# An antibody Fv against a LuxR-type helix-turn-helix domain

The starting design is an antibody Fv, made of a heavy chain (HC) and a light chain (LC), set against an HTH luxR-type domain-containing protein from Gammaproteobacteria.

Target sequence: MSERELQVMMMITRGTNVQLIAESLHLSAKTVNSYRYRIFIKLKVKNDVELTLLAIRYGIVDSEAVTV

Starting design: VH: QVQLQQPGAELVKPGASVKVSCKASGYDVDVAYFYWVKQRPGQGLEWIGRILPYDGNTNYNQKFKGKATLTVDKSSSTAYMQLSSLTSEDSAVYYCAIELILDDDGMQYWGQGTSVTVSS VL: DIVMTQSQKFMSTSVGDRVSVTCKASQNVNNDLAWYQQKPGQSPKALIYSASNRASGVPDRFTGSGSGTDFTLTISNVQSEDLAEYFCQQSYSDPETFGAGTKLELK

Predicted complex (target, then binder):
């Protein structure tokens, strides 16, 4: 995964929506969505929830930081 | 190698509909956007919209909402554009193009175009 | 919609010359700018993506430059096969939009 893909993945797993990611990275919403789909394809996940669960399982994101 | 096949021409009557196909080969369509572009002499190129076979997501140019409907059949690797309620303004060459998601190359692969003629 | 303006509809040149085709966006499109070549009866052919990256198989005499709102396609050492129409396209904001084109003609 590229550095930009990793940035987008980390923001998705923290619950940041596409519009806020786009503003933060000075990208278009289309470009952020393109990165989002690349991540989904590479990691074989279907959506942001599956991505977040995968990230927690592999220790990339702290599960204790996630509150219901 | 990516190849896109479109029918060469369609002759249709005003008020009818036409469905233009775009068959992809040499690539997994789940990892690509399909784009559709209209070209009329003297009016240049107009982006109609895109569809992503991965989850069926579509984005339309507002100008073509209600005119164009984009679909895809993953099993045949074929994208479709249906144009409805045809008028003479719809007479144009219509291109499909493909952008590979895993690359940053934009619309790098183009079909040869379908010439749609709306004639009474 | 973002308007892409190619101010010159026609440009005359000679084989061996250097020519620059310009494209101006009505608002910032970052580097999300492509250039296409189209010959009569053919589909567009991608030349440049991301403002400055040559597409595969494109000769190095084609150079893209610029960012933001002002973009240039430069053709050095023009060849007879380069006589075509050239379009810019932004992919920053939906709807994606094209310039009206610039036809390169032989003097």
């Amino acid at each position: 995964m590229s550095e930009r893909e990793l940035q987008v993945m980390m923001m998705i797993t923290r619950g940041t929506n596409v519009q806020l990611i786009a503003e933060s990275l000075h990208l278009s919403a289309k470009t952020v969505n393109s990165y989002r789909y690349r991540i989904f394809i590479k990691l074989k996940v279907k959506n942001d929830v599956e991505l977040t669960l995968l990230a927690i399982r592999y220790g990339i994101v702290d599960s204790e930081a996630v509150t219901v | 190698q990516v190849q896109l096949q479109q029918p060469g021409a369609e002759l249709v009557k005003p008020g009818a509909s036409v469905k233009v196909s775009c068959k992809a080969s040499g690539y997994d369509v789940d990892v690509a956007y399909f784009y559709w572009v209209k070209q009329r002499p003297g009016q240049g190129l107009e982006w109609i919209g895109r569809i992503l076979p991965y989850d069926g997501n579509t984005n339309y140019n507002q100008k073509f909402k209600g005119k164009a409907t984009l679909t895809v059949d993953k099993s045949s690797s074929t994208a479709y554009m249906q144009l409805s309620s045809l008028t003479s303004e719809d007479s144009a060459v219509y291109y499909c193009a493909i952008e590979l998601i895993l690359d940053d190359d934009g619309m790098q692969y183009w079909g040869q175009g379908t010439s749609v003629t709306v004639s009474s | 919609d973002i308007v892409m303006t190619q101010s010159q509809k026609f440009m005359s040149t000679s084989v061996g010359d250097r020519v620059s085709v310009t494209c101006k966006a009505s608002q910032n499109v970052n580097n999300d700018l492509a250039w296409y070549q189209q010959k009569p009866g053919q589909s567009p052919k991608a030349l440049i993506y991301s403002a400055s990256n040559r597409a595969s198989g494109v000769p190095d005499r084609f150079t893209g430059s610029g960012s933001g709102t002002d973009f240039t396609l430069t053709i050095s050492n023009v060849q007879s096969e380069d006589l075509a129409e050239y379009f810019c396209q932004q992919s920053y904001s939906d709807p994606e939009t094209f310039g009206a084109g610039t036809k390169l003609e032989l003097k």

Every structure and outcome here reflects a computed view of the interface, not a laboratory measurement. Numbering is sequential along each chain, and residues without an HC or LC label belong to the target.

The HC covers a helical surface, packing around Tyr37 and Ile41, with salt bridges from HC Glu99 to Lys30 and from HC Asp104 to Arg38. The LC meets the neighbouring loop at His26 and Ser28. This design is the current lead until a step improves on it.

## Step 1: HC p.Asp104Gln

HC Asp104, in CDR-H3, forms a salt bridge with Arg38. With glutamine here, no net effect on binding is predicted, and the current lead stays. HC Gln104 makes no steady target contact, suggesting that the bridge contributes little.

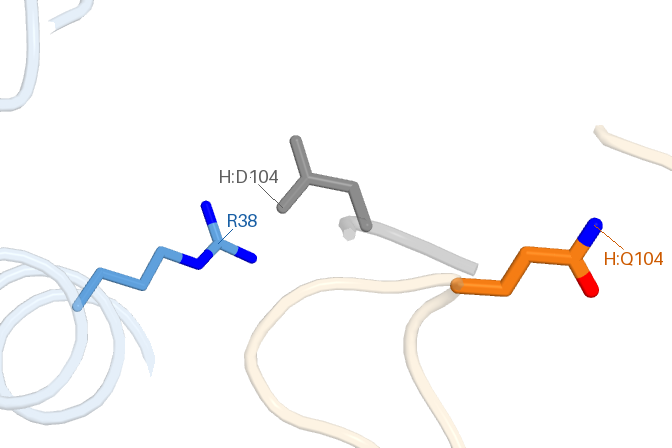
HC p.Asp104Gln beside Arg38, with the old side chain gray, the new one orange and target residues blue. In every panel, a dashed line is a polar contact in that particular model; the text counts only contacts that most of the models share.

## Step 2: LC p.Glu96Trp

LC Glu96, in CDR-L3, just grazes Lys30. With tryptophan, the binder ends up binding worse in the prediction, and the mutation is dropped. The variant has no reliable pose. A bulky neutral ring may suit the space near this lysine less than an acid does.

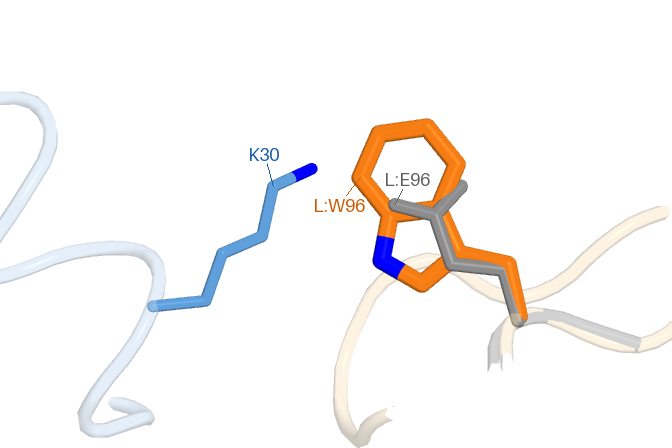
LC p.Glu96Trp near Lys30, with the variant laid onto the earlier design's pose.

## Step 3: HC p.Ile101Tyr

HC Ile101, in CDR-H3, packs against Tyr37, Arg38 and Ile41, and its backbone hydrogen-bonds to Arg38. Carrying tyrosine, the binder forms a weaker predicted interaction than the current lead, so isoleucine stays. No dependable pose emerges. One possibility is that the hydroxyl sits poorly in this largely nonpolar spot.

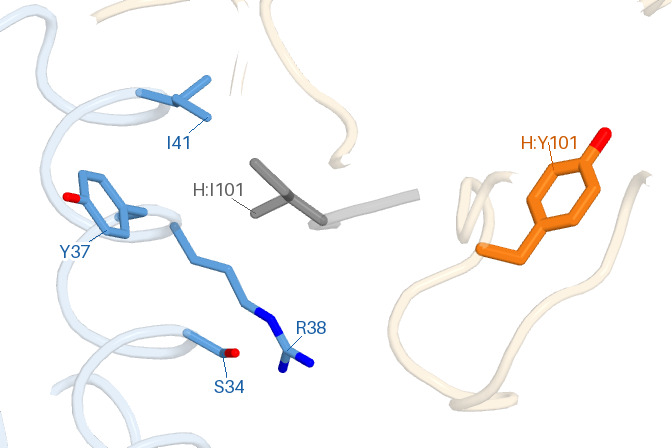
HC p.Ile101Tyr laid onto the earlier design's pose, with Ser34, Tyr37, Arg38 and Ile41.

## Step 4: HC p.Asp30Gly, HC p.Arg50Ser, LC p.Asn30Asp and LC p.Ser91Gly

HC Asp30 brushes Ile41, and LC Asn30 hydrogen-bonds to the His26 backbone. HC Arg50 puts a like charge near Lys30, which LC Ser91 lightly touches. The sequence containing these mutations is predicted to bind far more loosely and is discarded. Its placement is uncertain. The glycines could loosen their loops, and aspartate lacks asparagine's hydrogen-bond donor, but no single cause can be isolated.

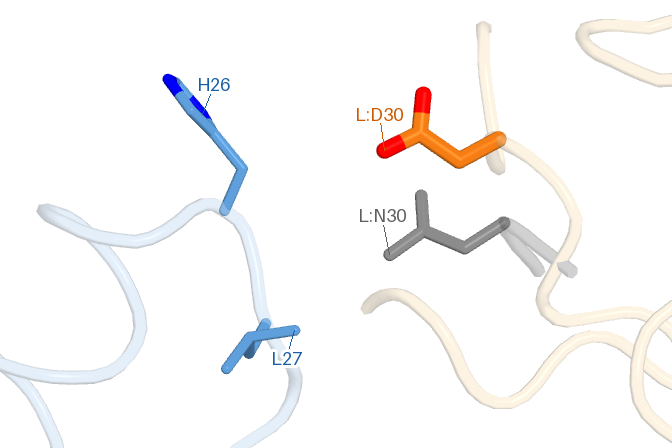
LC p.Asn30Asp beside His26 and Leu27.

## Step 5: HC p.Arg50Tyr

HC Arg50, in CDR-H2, holds its positive charge close to Lys30. Given tyrosine instead, the binder is expected to bind about the same, and arginine stays. HC Tyr50 has no steady target contact. Removing the like charge brings no evident benefit, so the repulsion may be mild.

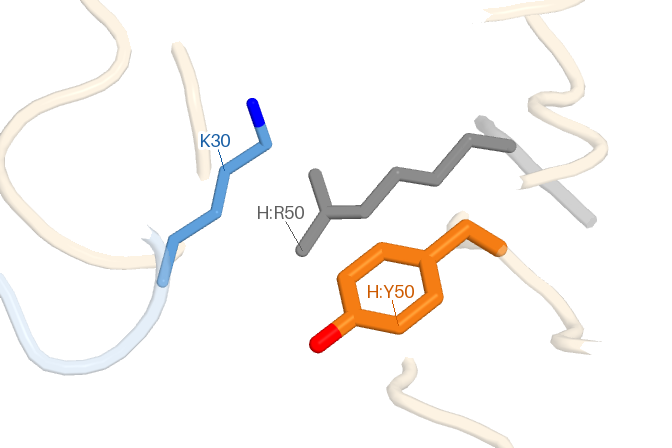
HC p.Arg50Tyr near Lys30.

## Step 6: HC p.Glu99Arg

HC Glu99, in CDR-H3, forms a salt bridge with Lys30. Reversing its charge hurts predicted binding badly, and the mutation is dropped. No reliable pose remains. Arginine probably replaces attraction with repulsion, next to the already positive HC Arg50.

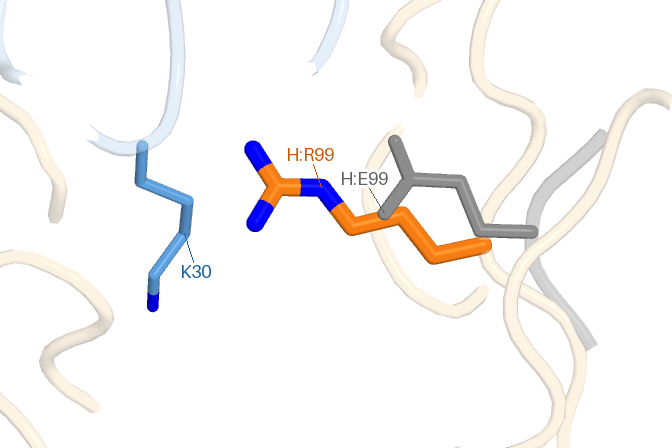
HC p.Glu99Arg near Lys30.

## Step 7: HC p.Tyr54Phe

HC Tyr54, in CDR-H2, packs against Tyr37, Phe40 and Ile41 and hydrogen-bonds to the Val45 backbone. What follows from the change to phenylalanine is enhanced predicted binding, and the variant becomes the current lead. HC Phe54 loses the hydrogen bond, keeps the packing and also reaches Lys46. The patch seems to prefer a plain ring, perhaps because burying the hydroxyl costs more than its bond repays.

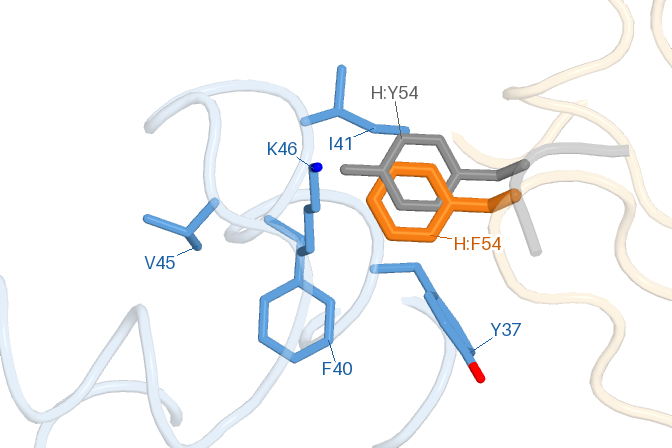
HC p.Tyr54Phe with Tyr37, Phe40, Ile41, Val45 and Lys46.

## Step 8: HC p.Asp55Gly, LC p.Asn30Lys, LC p.Ser91Gly and LC p.Glu96Phe

HC Asp55 packs against and hydrogen-bonds to Tyr37, while LC Asn30 bonds to the His26 backbone. LC Ser91 skims Ser28 and Lys30, and LC Glu96 grazes Lys30. With these mutations, the binder ends up with far worse predicted binding, and none is kept. The complex cannot be placed with confidence. Losing acids and adding a lysine may be costly against this basic surface, though the effects cannot be separated.

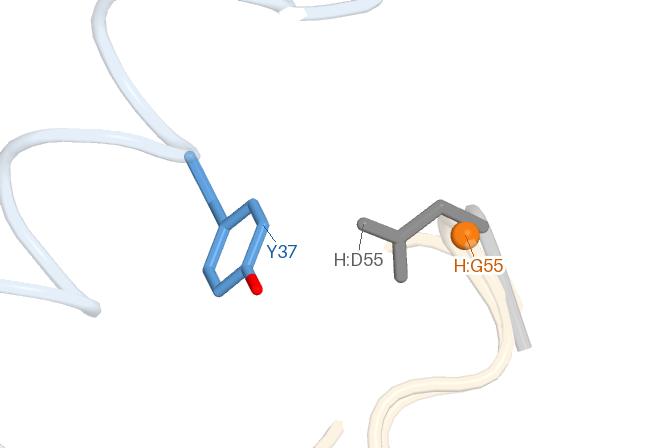
HC p.Asp55Gly beside Tyr37.

## Step 9: HC p.Val31Ile

HC Val31, in CDR-H1, rests against Ile41. Carrying isoleucine, the binder forms a predicted interaction that roughly matches that of the current lead, so valine stays. HC Ile31 makes the same contact, and its extra carbon apparently adds little.

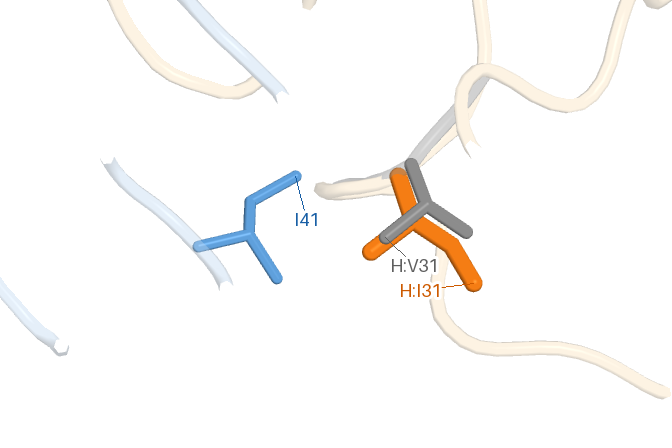
HC p.Val31Ile beside Ile41.

## Step 10: HC p.Leu52Ala

HC Leu52, in CDR-H2, packs against Tyr37. The sequence containing alanine is predicted to bind about as tightly and is not adopted. HC Ala52 still meets Tyr37. HC Tyr33 gains Tyr37 packing and a hydrogen bond to the Ser34 backbone, HC Arg50 packs against Lys30, and HC Asp104 loses its packing with Arg38. Leucine's bulk appears dispensable.

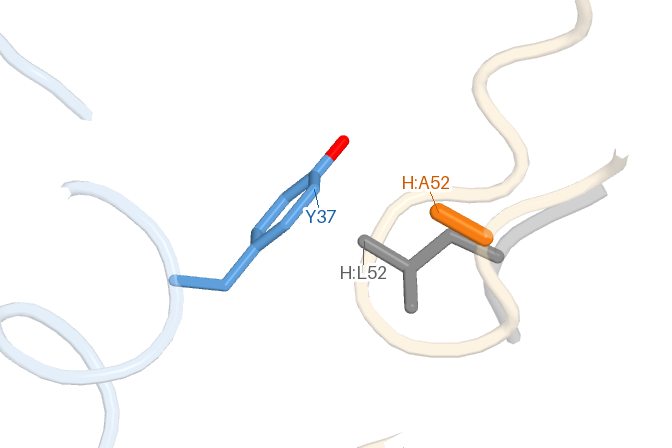
HC p.Leu52Ala beside Tyr37.

## Step 11: HC p.Tyr33Val

HC Tyr33, in CDR-H1, lies against Lys30 and hydrogen-bonds to Ser34. Given valine here, the binder is expected to bind far worse, so tyrosine stays. The variant has no trustworthy pose. Valine is short and has no hydroxyl, so it probably supplies neither the packing nor the bond.

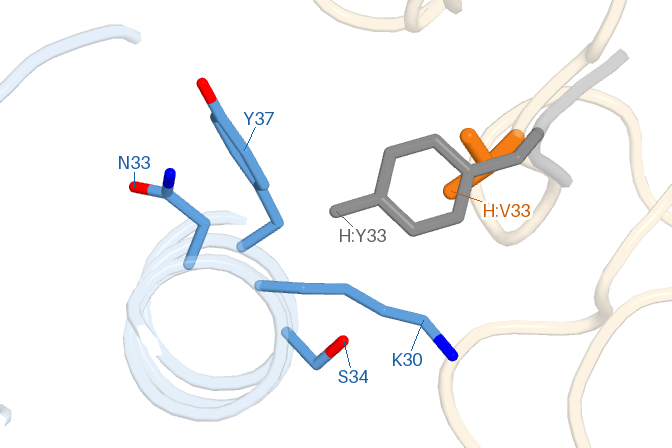
HC p.Tyr33Val with Lys30, Asn33, Ser34 and Tyr37.

## Step 12: HC p.Val31Thr, HC p.Tyr33Asp, HC p.Tyr35Arg and HC p.Leu102Trp

HC Val31 packs against Ile41 and HC Leu102 against Arg38. HC Tyr33 engages Lys30 and Ser34, and HC Tyr35 hydrogen-bonds to Lys30. Together, the mutations hurt predicted binding severely and are discarded.

HC Trp102 spreads over Arg38, Ile41 and Lys42, and LC Ser91 gains a hydrogen bond to Lys30. However, HC Thr31 only brushes Ile41, HC Asp33 has no steady contact, and HC Arg35 brings a like charge to Lys30. Losing HC Tyr33 plausibly contributes, given step 11.

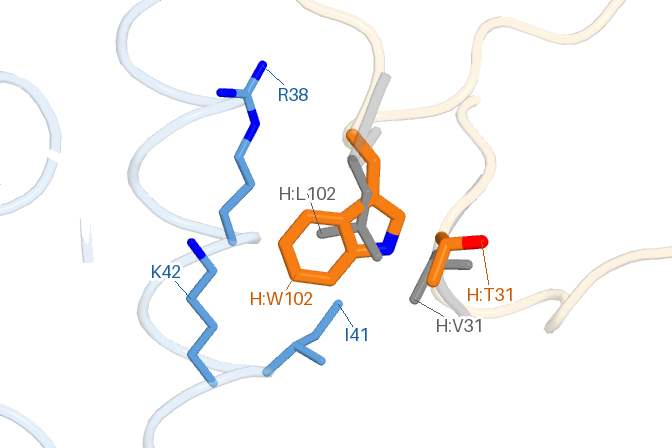
HC p.Leu102Trp and HC p.Val31Thr with Arg38, Ile41 and Lys42.

## Step 13: HC p.Leu52Thr

HC Leu52 lies against Tyr37. The change to threonine brings a predicted enhancement of binding, and this variant becomes the current lead. HC Thr52 keeps the contact, while HC Tyr33 gains Tyr37 packing and a bond to the Ser34 backbone. HC Leu102 shifts from Arg38 to Ile41, and HC Asp104 stops packing against Arg38.

Alanine gives HC Tyr33 the same gains without improving the prediction, so they cannot be the whole explanation. Threonine may leave room for that ring while filling the site better than alanine.

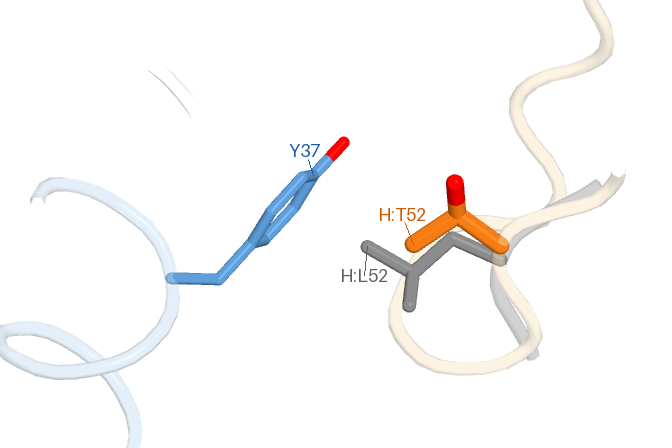
HC p.Leu52Thr beside Tyr37.

## Step 14: HC p.Arg50Ala

In the current lead, HC Arg50 only grazes Lys30. With alanine, the binder ends up binding far worse in the prediction, and arginine stays. HC Ala50 has no steady target contact, and LC Glu96 gains a salt bridge with Lys30. These contacts do not explain the loss. Since tyrosine is tolerated in step 5, a large side chain here may support the surrounding loops.

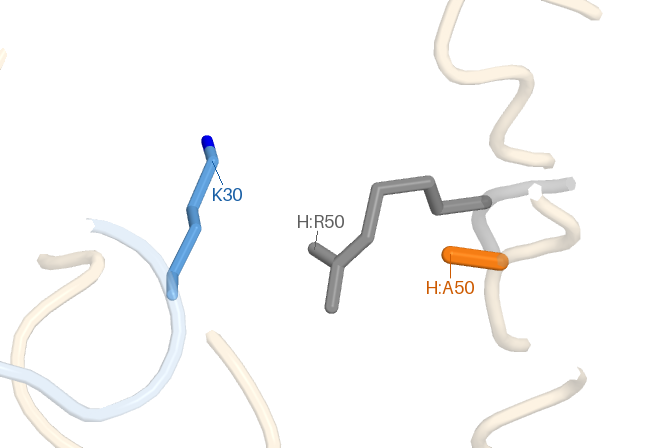
HC p.Arg50Ala near Lys30.

## Step 15: HC p.Val31Thr, HC p.Tyr35His, HC p.Asp55Glu and LC p.Asp32Tyr

HC Val31 rests on Ile41, HC Tyr35 hydrogen-bonds to Lys30, and HC Asp55 packs against and bonds to Tyr37. LC Asp32 skims Ser28 and Thr31. Carrying these mutations, the binder forms a far weaker predicted interaction than the current lead, and none is kept.

LC Tyr32 packs against and hydrogen-bonds to Thr31 and Ser28, the latter at its backbone. HC Glu55 leaves Tyr37 for a salt bridge with Arg36. HC Thr31 and HC His35 barely reach Ile41 and Lys30, respectively. Among other shifts, HC Phe54 loses Lys46 and HC Ile101 trades Arg38 packing for Ser34. The new bonds apparently fail to offset the disturbed HC contacts.

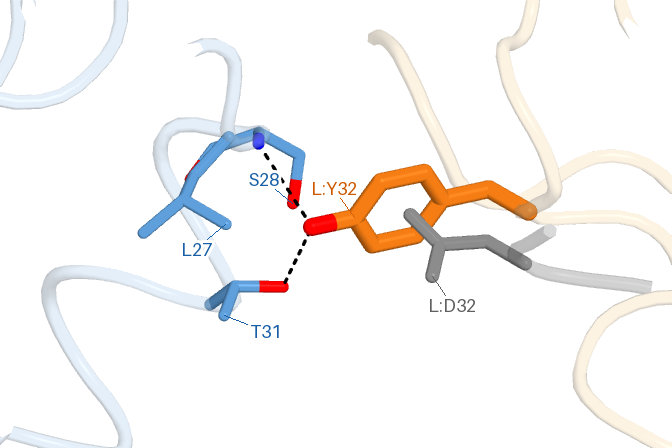
LC p.Asp32Tyr with Leu27, Ser28 and Thr31.

## Step 16: HC p.Asn57Ser, HC p.Ile101Phe, HC p.Gln108Arg and LC p.Tyr92Trp

HC Asn57 brushes Tyr37, and HC Gln108 has no steady target contact. HC Ile101 packs against Tyr37 and Arg38, with a backbone bond to Arg38, while LC Tyr92 rests on Ser28. The sequence containing these mutations is predicted to bind more tightly and becomes the current lead.

HC Ser57 hydrogen-bonds to Tyr37. HC Phe101 keeps the backbone bond and packs against Ser34, Tyr37 and Ile41, while HC Leu102 loses Ile41. LC Trp92 covers His26, Leu27 and Ser28, and LC Asp32 gains a hydrogen bond to Ser28. HC Arg108 puts a like charge near Lys30. Broader aromatic packing could explain the gain, but no mutation can take individual credit.

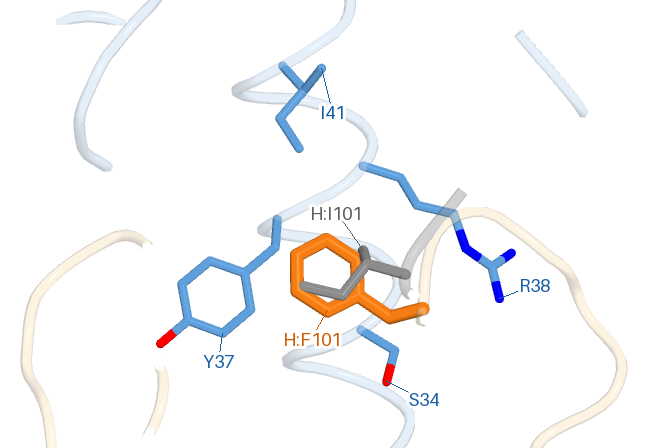
HC p.Ile101Phe with Ser34, Tyr37, Arg38 and Ile41.

## The resulting design

The best design combines the mutations from steps 7, 13 and 16. Its predicted binding is far better than the starting design's, and its interface is modelled with confidence.

Final design: VH: QVQLQQPGAELVKPGASVKVSCKASGYDVDVAYFYWVKQRPGQGLEWIGRITPFDGSTNYNQKFKGKATLTVDKSSSTAYMQLSSLTSEDSAVYYCAIELFLDDDGMRYWGQGTSVTVSS VL: DIVMTQSQKFMSTSVGDRVSVTCKASQNVNNDLAWYQQKPGQSPKALIYSASNRASGVPDRFTGSGSGTDFTLTISNVQSEDLAEYFCQQSWSDPETFGAGTKLELK

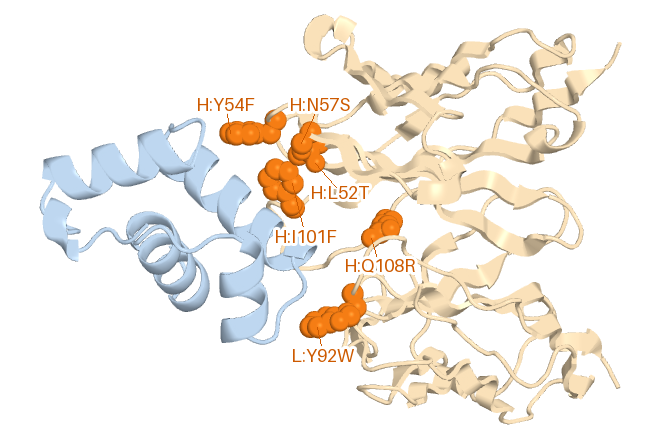
The final complex, with the target pale blue, the binder pale orange and side chains that differ from the start as orange spheres.

## What this target wants

Around Tyr37, Phe40 and Ile41, the predictions favor nonpolar packing: phenylalanine at HC 54 and valine or isoleucine at HC 31, with the compact threonine at HC 52. HC Phe101, the Tyr37 hydrogen bond from HC Ser57, and LC Trp92 over the His26 to Ser28 loop are favored only as part of a group. HC Asp55 and LC Asn30 keep their hydrogen bonds in the best design, though neither is tested alone.

Around Lys30 and Ser34, the predictions favor an acid at HC 99, tyrosine at HC 33 and a large side chain at HC 50. The bridge from HC Asp104 to Arg38 appears optional.

They disfavor reversing the charge at HC 99, shrinking HC 33 or HC 50, and placing tyrosine at HC 101 or tryptophan at LC 96. New contacts are no guarantee of better predicted binding when established ones are lost.